Side-chain swaps in a minibinder directed at a Thalassobaculum toxin

The starting design is a helical minibinder of 79 residues, modelled with its third helix lying across strands and helices of the target, a Thalassobaculum toxin or possibly one domain of it.

Target: MALYRVSRKAQSDIRDIGLHTQRQWGAGQRRKYLAGMEHRFRQLAENPDIAPERTEFNPPVRLARYEKHWVVYLVEPDGVFIVRVVHERMHLPDHLSDT

Starting design: MESRAERLRRLARAFLRARREGEEAAERVYDRFLDENPDLVEEYMMIQSALGRLRRIDPGGSYEADYDREVEEIVEAAQ

This is the structural model for those sequences.
Amino acid sequence: MALYRVSRKAQSDIRDIGLHTQRQWGAGQRRKYLAGMEHRFRQLAENPDIAPERTEFNPPVRLARYEKHWVVYLVEPDGVFIVRVVHERMHLPDHLSDT
Amino acid sequence: MESRAERLRRLARAFLRARREGEEAAERVYDRFLDENPDLVEEYMMIQSALGRLRRIDPGGSYEADYDREVEEIVEAAQ
């Protein structure tokens, strides 16, 4: 069982990504993109150390790439906590400081 | 014909049941659901996250009522 949790902000990020993808490329691409994202979350949960900690943040977070997005996550004793999913062209400090 | 709400409730019950039966059984349920219901992947992630969170907070407790309530919120938002 993949042991990941998705923050409320990340849930909103994923919904926005799905809507944008569907608008641009249709429902088929949306389903494919989000299914791949879910698979990526499971991979991170199984091997949380794939990406190093980024100590420029407090608390430190890890960043893993999925296609056109960064998956921002924290390691937990039994998995990962997905904090945000942000577009690769976004300025991460601005998005992570947004409460 | 099963509605989106009925599929999501069935998924949520299968998640809860599969957790008692073991990790391999749970994985087969999850993979089959996504193959059969590719339009519900977002809701799948939300339901899985709710179960994981509630189990972490109260691992041996009676979190099923709280889980059912959160599932209904997800179903309602998916309408």
């Amino acid at each position: 069982m993949a042991l990941y949790r998705v923050s409320r902000k990340a849930q909103s990020d994923i919904r926005d990504i799905g809507l944008h993808t569907q608008r641009q490329w249709g429902a088929g691409q949306r389903r494919k993109y989000l299914a791949g994202m879910e698979h990526r979350f499971r991979q991170l949960a199984e091997n949380p150390d794939i990406a190093p900690e980024r100590t420029e943040f407090n608390p430190p977070v890890r960043l893993a790439r999925y296609e056109k997005h960064w998956v921002v996550y924290l390691v937990e004793p039994d998995g990962v906590f997905i904090v945000r999913v942000v577009h690769e062209r976004m300025h991460l400090p601005d998005h992570l400081s947004d409460t | 014909m099963e509605s989106r709400a009925e599929r999501l409730r069935r998924l949520a019950r299968a998640f809860l049941r599969a957790r008692r039966e073991g990790e391999e059984a749970a994985e087969r349920v999850y993979d089959r659901f996504l193959d059969e219901n590719p339009d519900l992947v977002e809701e799948y992630m939300m339901i899985q996250s709710a179960l994981g969170r509630l189990r972490r907070i109260d691992p041996g407790g009676s979190y099923e009522a709280d889980y059912d309530r959160e599932v209904e919120e997800i179903v309602e938002a998916a309408q």

Along that helix, binder Val41, Glu42, Tyr44 and Met45 face the target's helices, while Gln48 and Ser49 meet the strand running from target Leu3 to Val6. The binder's first two helices reach target Met1. All structures and effects described here come from computation, and none has been measured in an experiment. Each mutant is made from, and compared with, the best design so far, called the template.

In R19I+M45R, the binder gives up Arg19, which rests against target Met1, and Met45, which lies on target Ile14, Glu38 and Phe41. This mutant is expected to be a much weaker binder, and no reliable placement is found for it. A charged group may be unwelcome beside the nonpolar Ile14 and Phe41, although the two swaps cannot be separated.

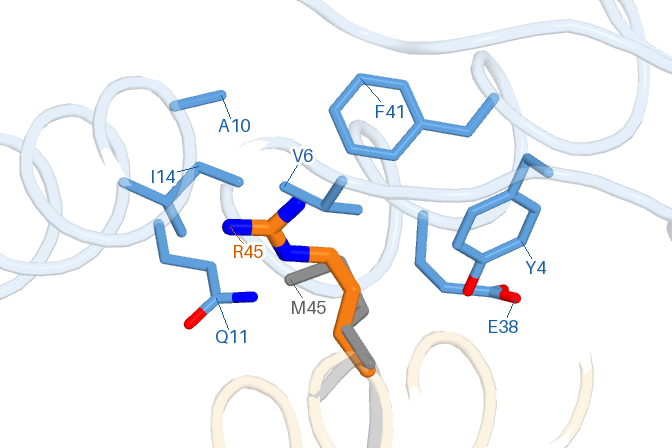
M45R laid onto the template's pose near target Ile14, Glu38 and Phe41, with the old side chain gray, the new one orange and target residues blue. These views use one predicted model apiece and draw its polar contacts as dashes; only those that persist from model to model count as bonds in the text.

D39S+M45E changes the same methionine together with binder Asp39, a loop residue that grazes target Arg31. The pair is predicted to destabilize the complex greatly, leaving its geometry uncertain. A glutamate here would bring negative charge close to both nonpolar side chains and target Glu38, a plausible cause of the loss.

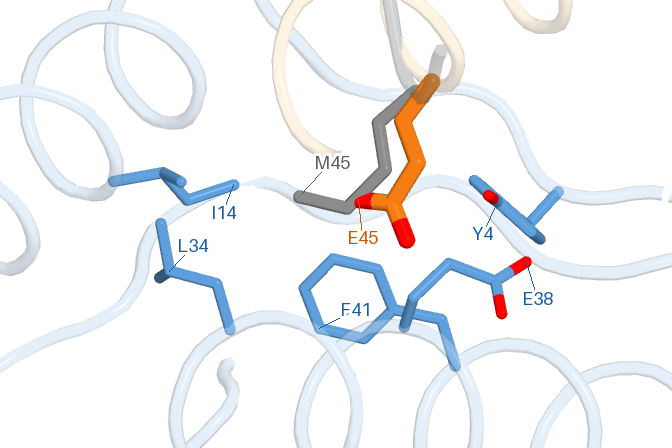
M45E laid onto the template's pose among target Ile14, Glu38 and Phe41.

P38Y+S49L replaces binder Pro38, which leans on target Arg31, and Ser49, which touches target Arg5 and hydrogen bonds to the backbone of Val6. By the score the mutant is far inferior, and it cannot be docked with confidence. Leucine has no hydroxyl for that bond and may crowd the strand, while losing the proline could also alter the loop.

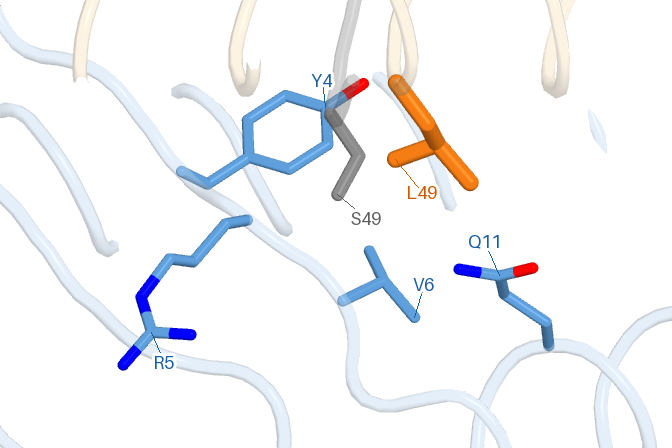
S49L beside target Tyr4, Arg5, Val6 and Gln11.

E27D shortens a side chain in the binder's second helix that only brushes target Met1. Predicted binding is essentially unchanged, so the starting design remains the template. Aspartate keeps both the charge and the glancing contact, which suggests that its shorter reach matters little.

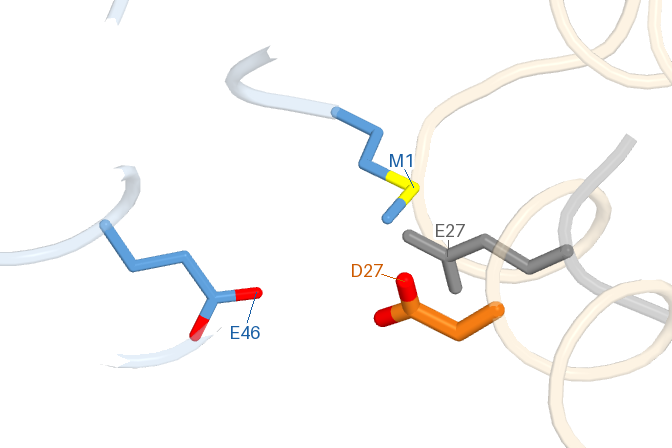
E27D with target Met1 and Glu46.

E23R+G52T alters binder Glu23, which lies against target Met1, and Gly52, which hardly reaches target Arg5. The mutant is predicted to bind more tightly and becomes the template. Arg23 keeps the Met1 contact, Thr52 packs against target Leu3 and Arg5, and binder Val41 now meets target Ala35. Threonine may fill room that glycine left over the strand, and arginine may suit the nearby target Glu46, so neither swap can take sole credit.

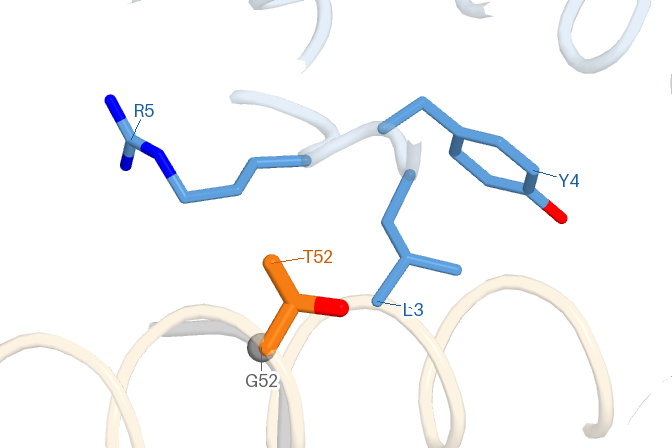
G52T next to target Leu3, Tyr4 and Arg5.

P38K+S49R returns to binder Pro38, on target Arg31, and Ser49, which now sits against both Arg5 and Val6 while keeping its backbone hydrogen bond. A far weaker binder is expected, with no dependable model of the complex. Each swap puts positive charge near a target arginine, and Arg49 is probably too large for the space serine occupies.

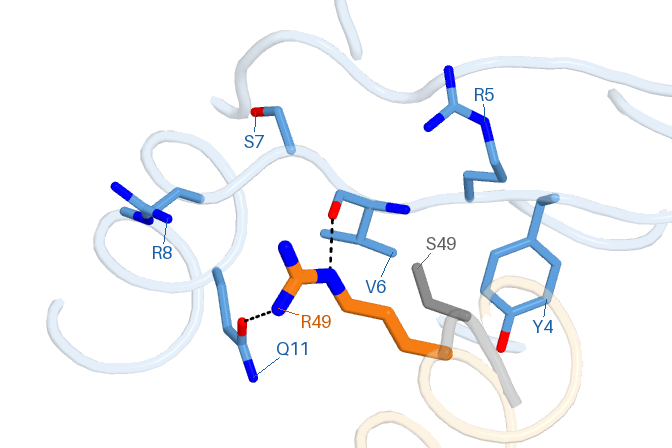
S49R beside target Arg5, Val6, Arg8 and Gln11.

D39Y+M45G exchanges binder Asp39, at the fringe of target Arg31, and Met45, here in contact with target Tyr4, Ile14, Glu38 and Phe41. The mutant is predicted to bind much more weakly and settles into no convincing position. Glycine would leave the nonpolar patch uncovered and could loosen the helix, though the new tyrosine may contribute too.

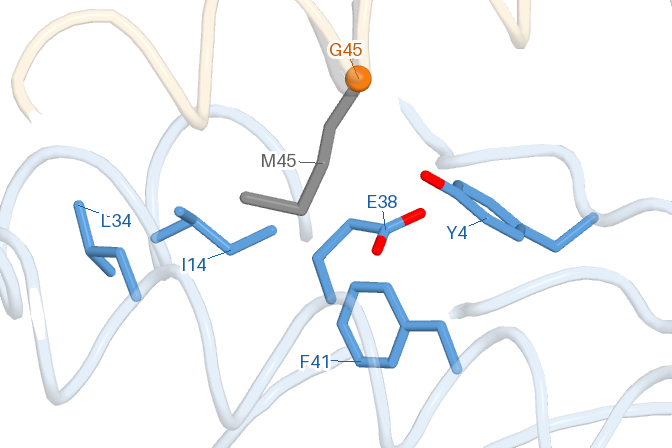
M45G laid onto the template's pose among target Tyr4, Ile14, Glu38 and Phe41.

R23K substitutes one basic residue for another where binder Arg23 rests on target Met1. The score is about level with that of the template, which is retained. Lysine makes the same contact, so either long, positively charged side chain appears to serve.

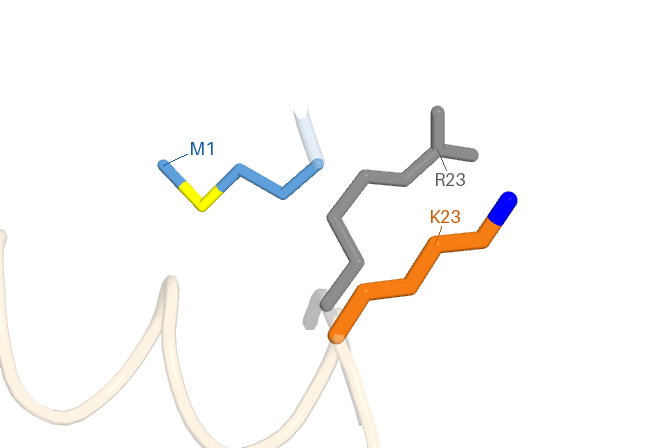
R23K with target Met1.

E27D+M46F involves binder Glu27, now lying against target Met1, and Met46, which only skims target Gln11 and Arg15. The pair is predicted to stabilize the complex, and both swaps are carried forward. Asp27 stays on Met1, while Phe46 lies across Gln11, Ile14 and Arg15. Binder Glu42 shifts from target Arg15 to Leu34, and Gln48 gains a hydrogen bond to the backbone of target Tyr4. Since E27D alone made no difference on the earlier template, the likelier cause is the broad aromatic ring covering more of the target helix.

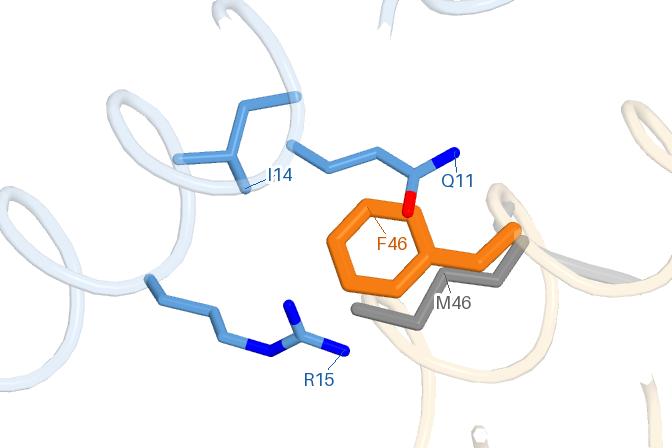
M46F against target Gln11, Ile14 and Arg15.

E42S+F46A replaces that ring along with binder Glu42, which forms a salt bridge with target Arg30 and touches Leu34. This mutant is markedly inferior by the score. Ser42 only grazes target Ile14, Arg30 and Leu34, Ala46 scarcely reaches Gln11, and binder Val41 loses target Glu38. The short side chains apparently cannot span the gap, but the costs of the lost charge pair and the lost ring cannot be told apart.

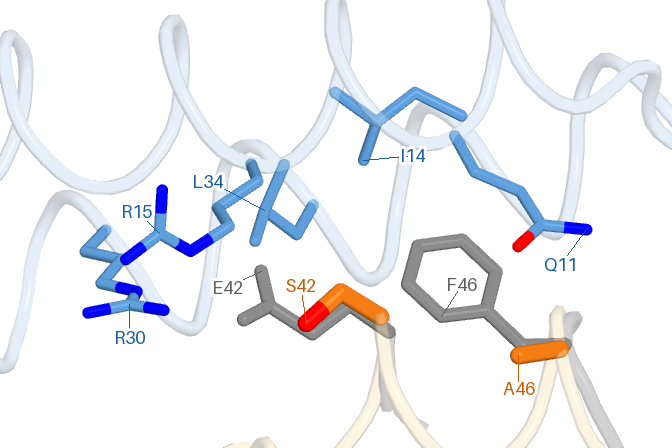
E42S+F46A with target Gln11, Ile14, Arg15, Arg30 and Leu34.

R23H+Q48V changes binder Arg23, on target Met1, and Gln48, which packs against target Tyr4 and hydrogen bonds to its backbone. Binding is predicted to be much weaker. His23 trades Met1 for a hydrogen bond to target Glu46, Val48 still touches Tyr4 but cannot bond to it, and binder Val41 again parts from target Glu38. The missing backbone bond is a likely factor, though histidine's shorter reach and weaker charge may add to it.

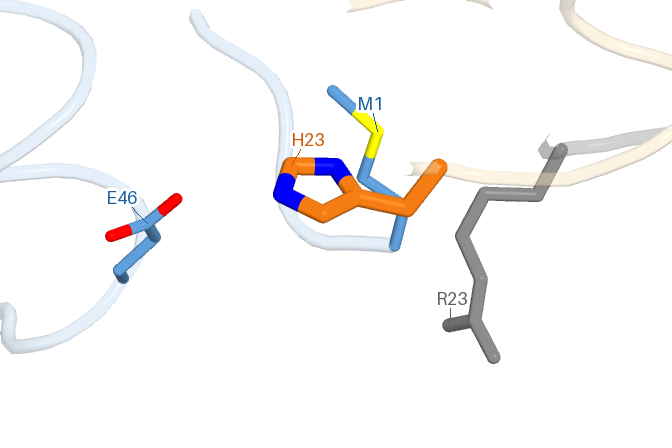
R23H with target Met1 and Glu46.

S49L, now on its own, replaces the binder serine that lies against target Arg5 and Val6 and bonds to the Val6 backbone. It is predicted to destabilize the complex severely, and no trustworthy arrangement emerges. This swap is therefore sufficient for a large loss without any change at Pro38. As the arginine mutant also suggested, the site seems to need a small hydrogen-bonding side chain.

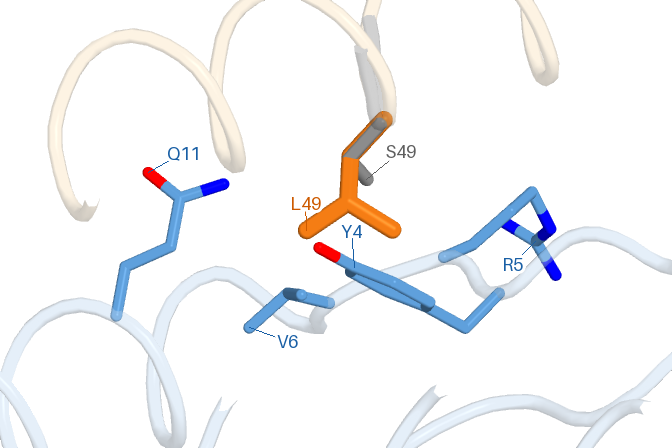
S49L laid onto the template's pose beside target Tyr4, Arg5, Val6 and Gln11.

Q48I is a single swap of the binder glutamine that touches target Tyr4 and bonds to its backbone. The mutant is expected to be a weaker binder. Ile48 keeps the packing without the hydrogen bond, and the contacts of binder Asp27 with target Met1 and binder Val41 with target Glu38 disappear. Together with the valine mutant, this suggests that a branched nonpolar group cannot stand in for the amide.

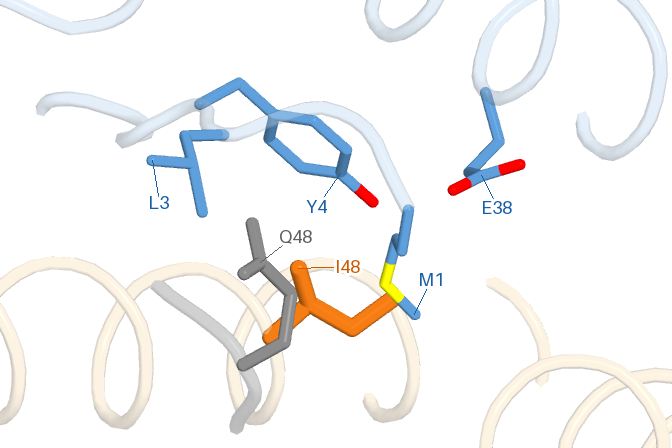
Q48I with target Met1, Leu3, Tyr4 and Glu38.

L11F enlarges Leu11, a residue of the binder's first helix with no persistent target contact. The mutant is superior by the score and takes over as the template. Phe11 also stays clear of the target, but binder Tyr30 gains a hydrogen bond to target Tyr4. The effect is presumably indirect, perhaps through adjusted packing among the binder's own helices.

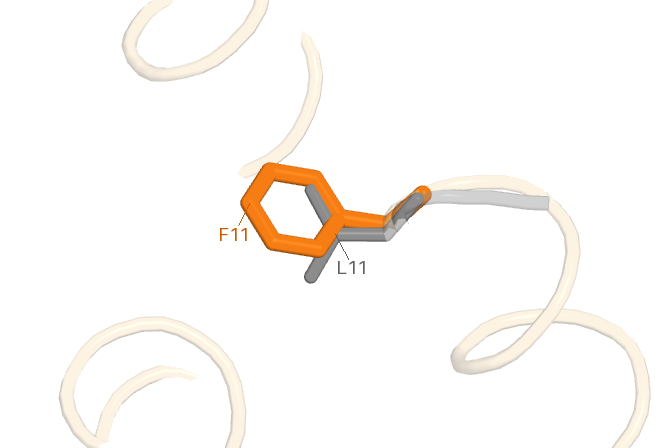
L11F, with no target residue close enough to be drawn.

M45R+A77G alters binder Met45, now on target Tyr4, Glu38 and Phe41, and Ala77, a fourth-helix residue just within reach of target Arg15. A much weaker binder is expected, and its position on the target is unresolved. Glycine could weaken the fourth helix. However, every mutant lacking Met45 fares this way whatever the accompanying swap, which points to the methionine, though it is never changed alone.

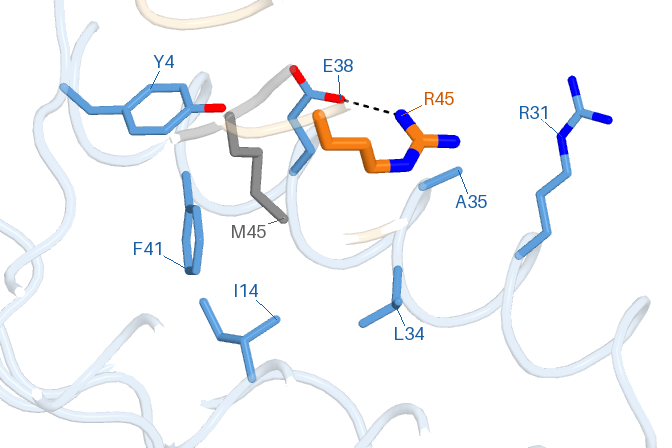
M45R among target Tyr4, Ile14, Glu38 and Phe41.

Y30K replaces binder Tyr30, which packs against target Met1 and Glu38 and hydrogen bonds to Tyr4 and Glu38. The mutant is predicted to bind more tightly and is adopted as the template. Lys30 keeps none of those contacts and sits near the like-charged target Arg42. Binder Tyr44 gains contact with target Glu38, but Asp27 loses its packing and backbone hydrogen bond with target Met1, and Asp31 loses its salt bridge to Arg42. These changes do not readily explain the improvement.

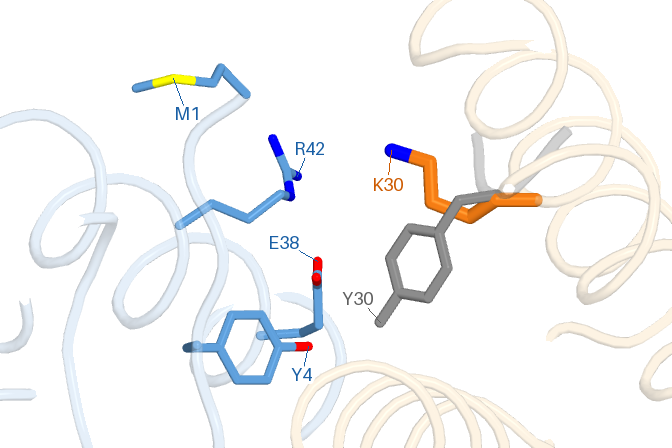
Y30K with target Met1, Tyr4, Glu38 and Arg42.

T52I+R53Q changes binder Thr52, on target Leu3 and Arg5, and Arg53, which only brushes Arg5. Predicted stability is about the same, and the template is kept. Ile52 makes the same contacts as threonine, and Gln53 hydrogen bonds to Arg5. Position 52 may thus accept either branched side chain, although opposing effects of the two swaps could cancel.

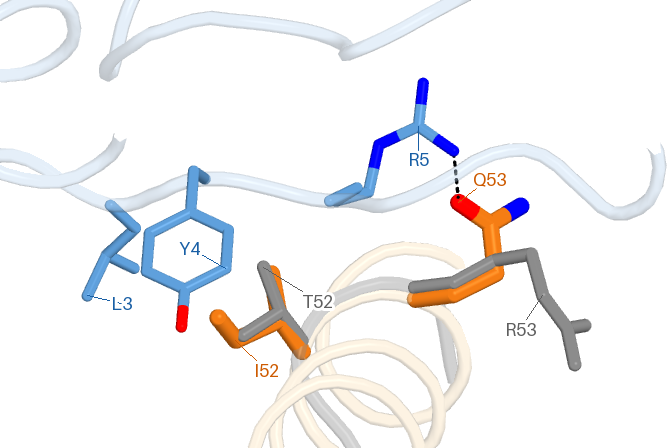
T52I+R53Q beside target Leu3, Tyr4 and Arg5.

The best design overall carries L11F+E23R+E27D+Y30K+M46F+G52T. It is far superior to the starting design by the score, and its interface is predicted with confidence.

Final design: MESRAERLRRFARAFLRARREGREAADRVKDRFLDENPDLVEEYMFIQSALTRLRRIDPGGSYEADYDREVEEIVEAAQ

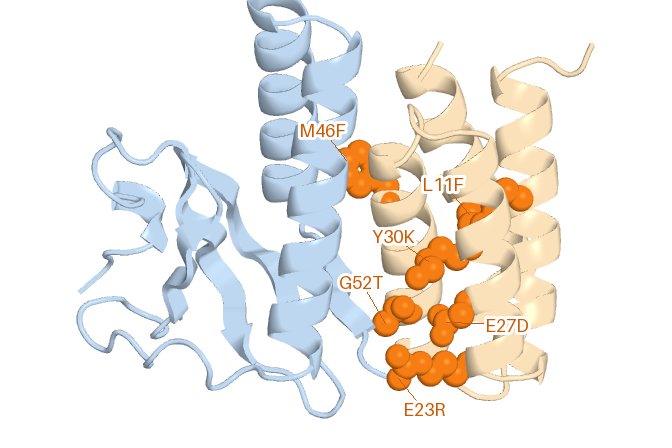
The whole final complex, with the target pale blue, the binder pale orange and side chains that differ from the start as orange spheres.

For this target, the predictions favor an interface carried by the binder's third helix. Against the target's helices, they favor methionine at binder position 45 to cover Phe41 and its neighbours, and a large aromatic residue at 46 over Gln11, Ile14 and Arg15. Beside these, binder Val41 packs on target Leu34, Ala35 and Glu38, and Glu42 pairs with target Arg30. Along the target's strand, they favor glutamine at 48 and serine at 49 for hydrogen bonds to the backbone of Tyr4 and Val6, with threonine or perhaps isoleucine at 52 over Leu3 and Arg5.

At the edges, the final model pairs binder Arg23, Asp39, Arg56 and Glu73 with target Glu46, Arg31, Glu76 and Arg8, respectively, and lysine appears to serve equally at 23. Phenylalanine at binder position 11 and lysine at 30 are also favored, for less evident reasons. The changes to avoid, by these predictions, are charge or glycine at 45, bulk at 49, branched nonpolar residues at 48, and shortening 42 and 46 together.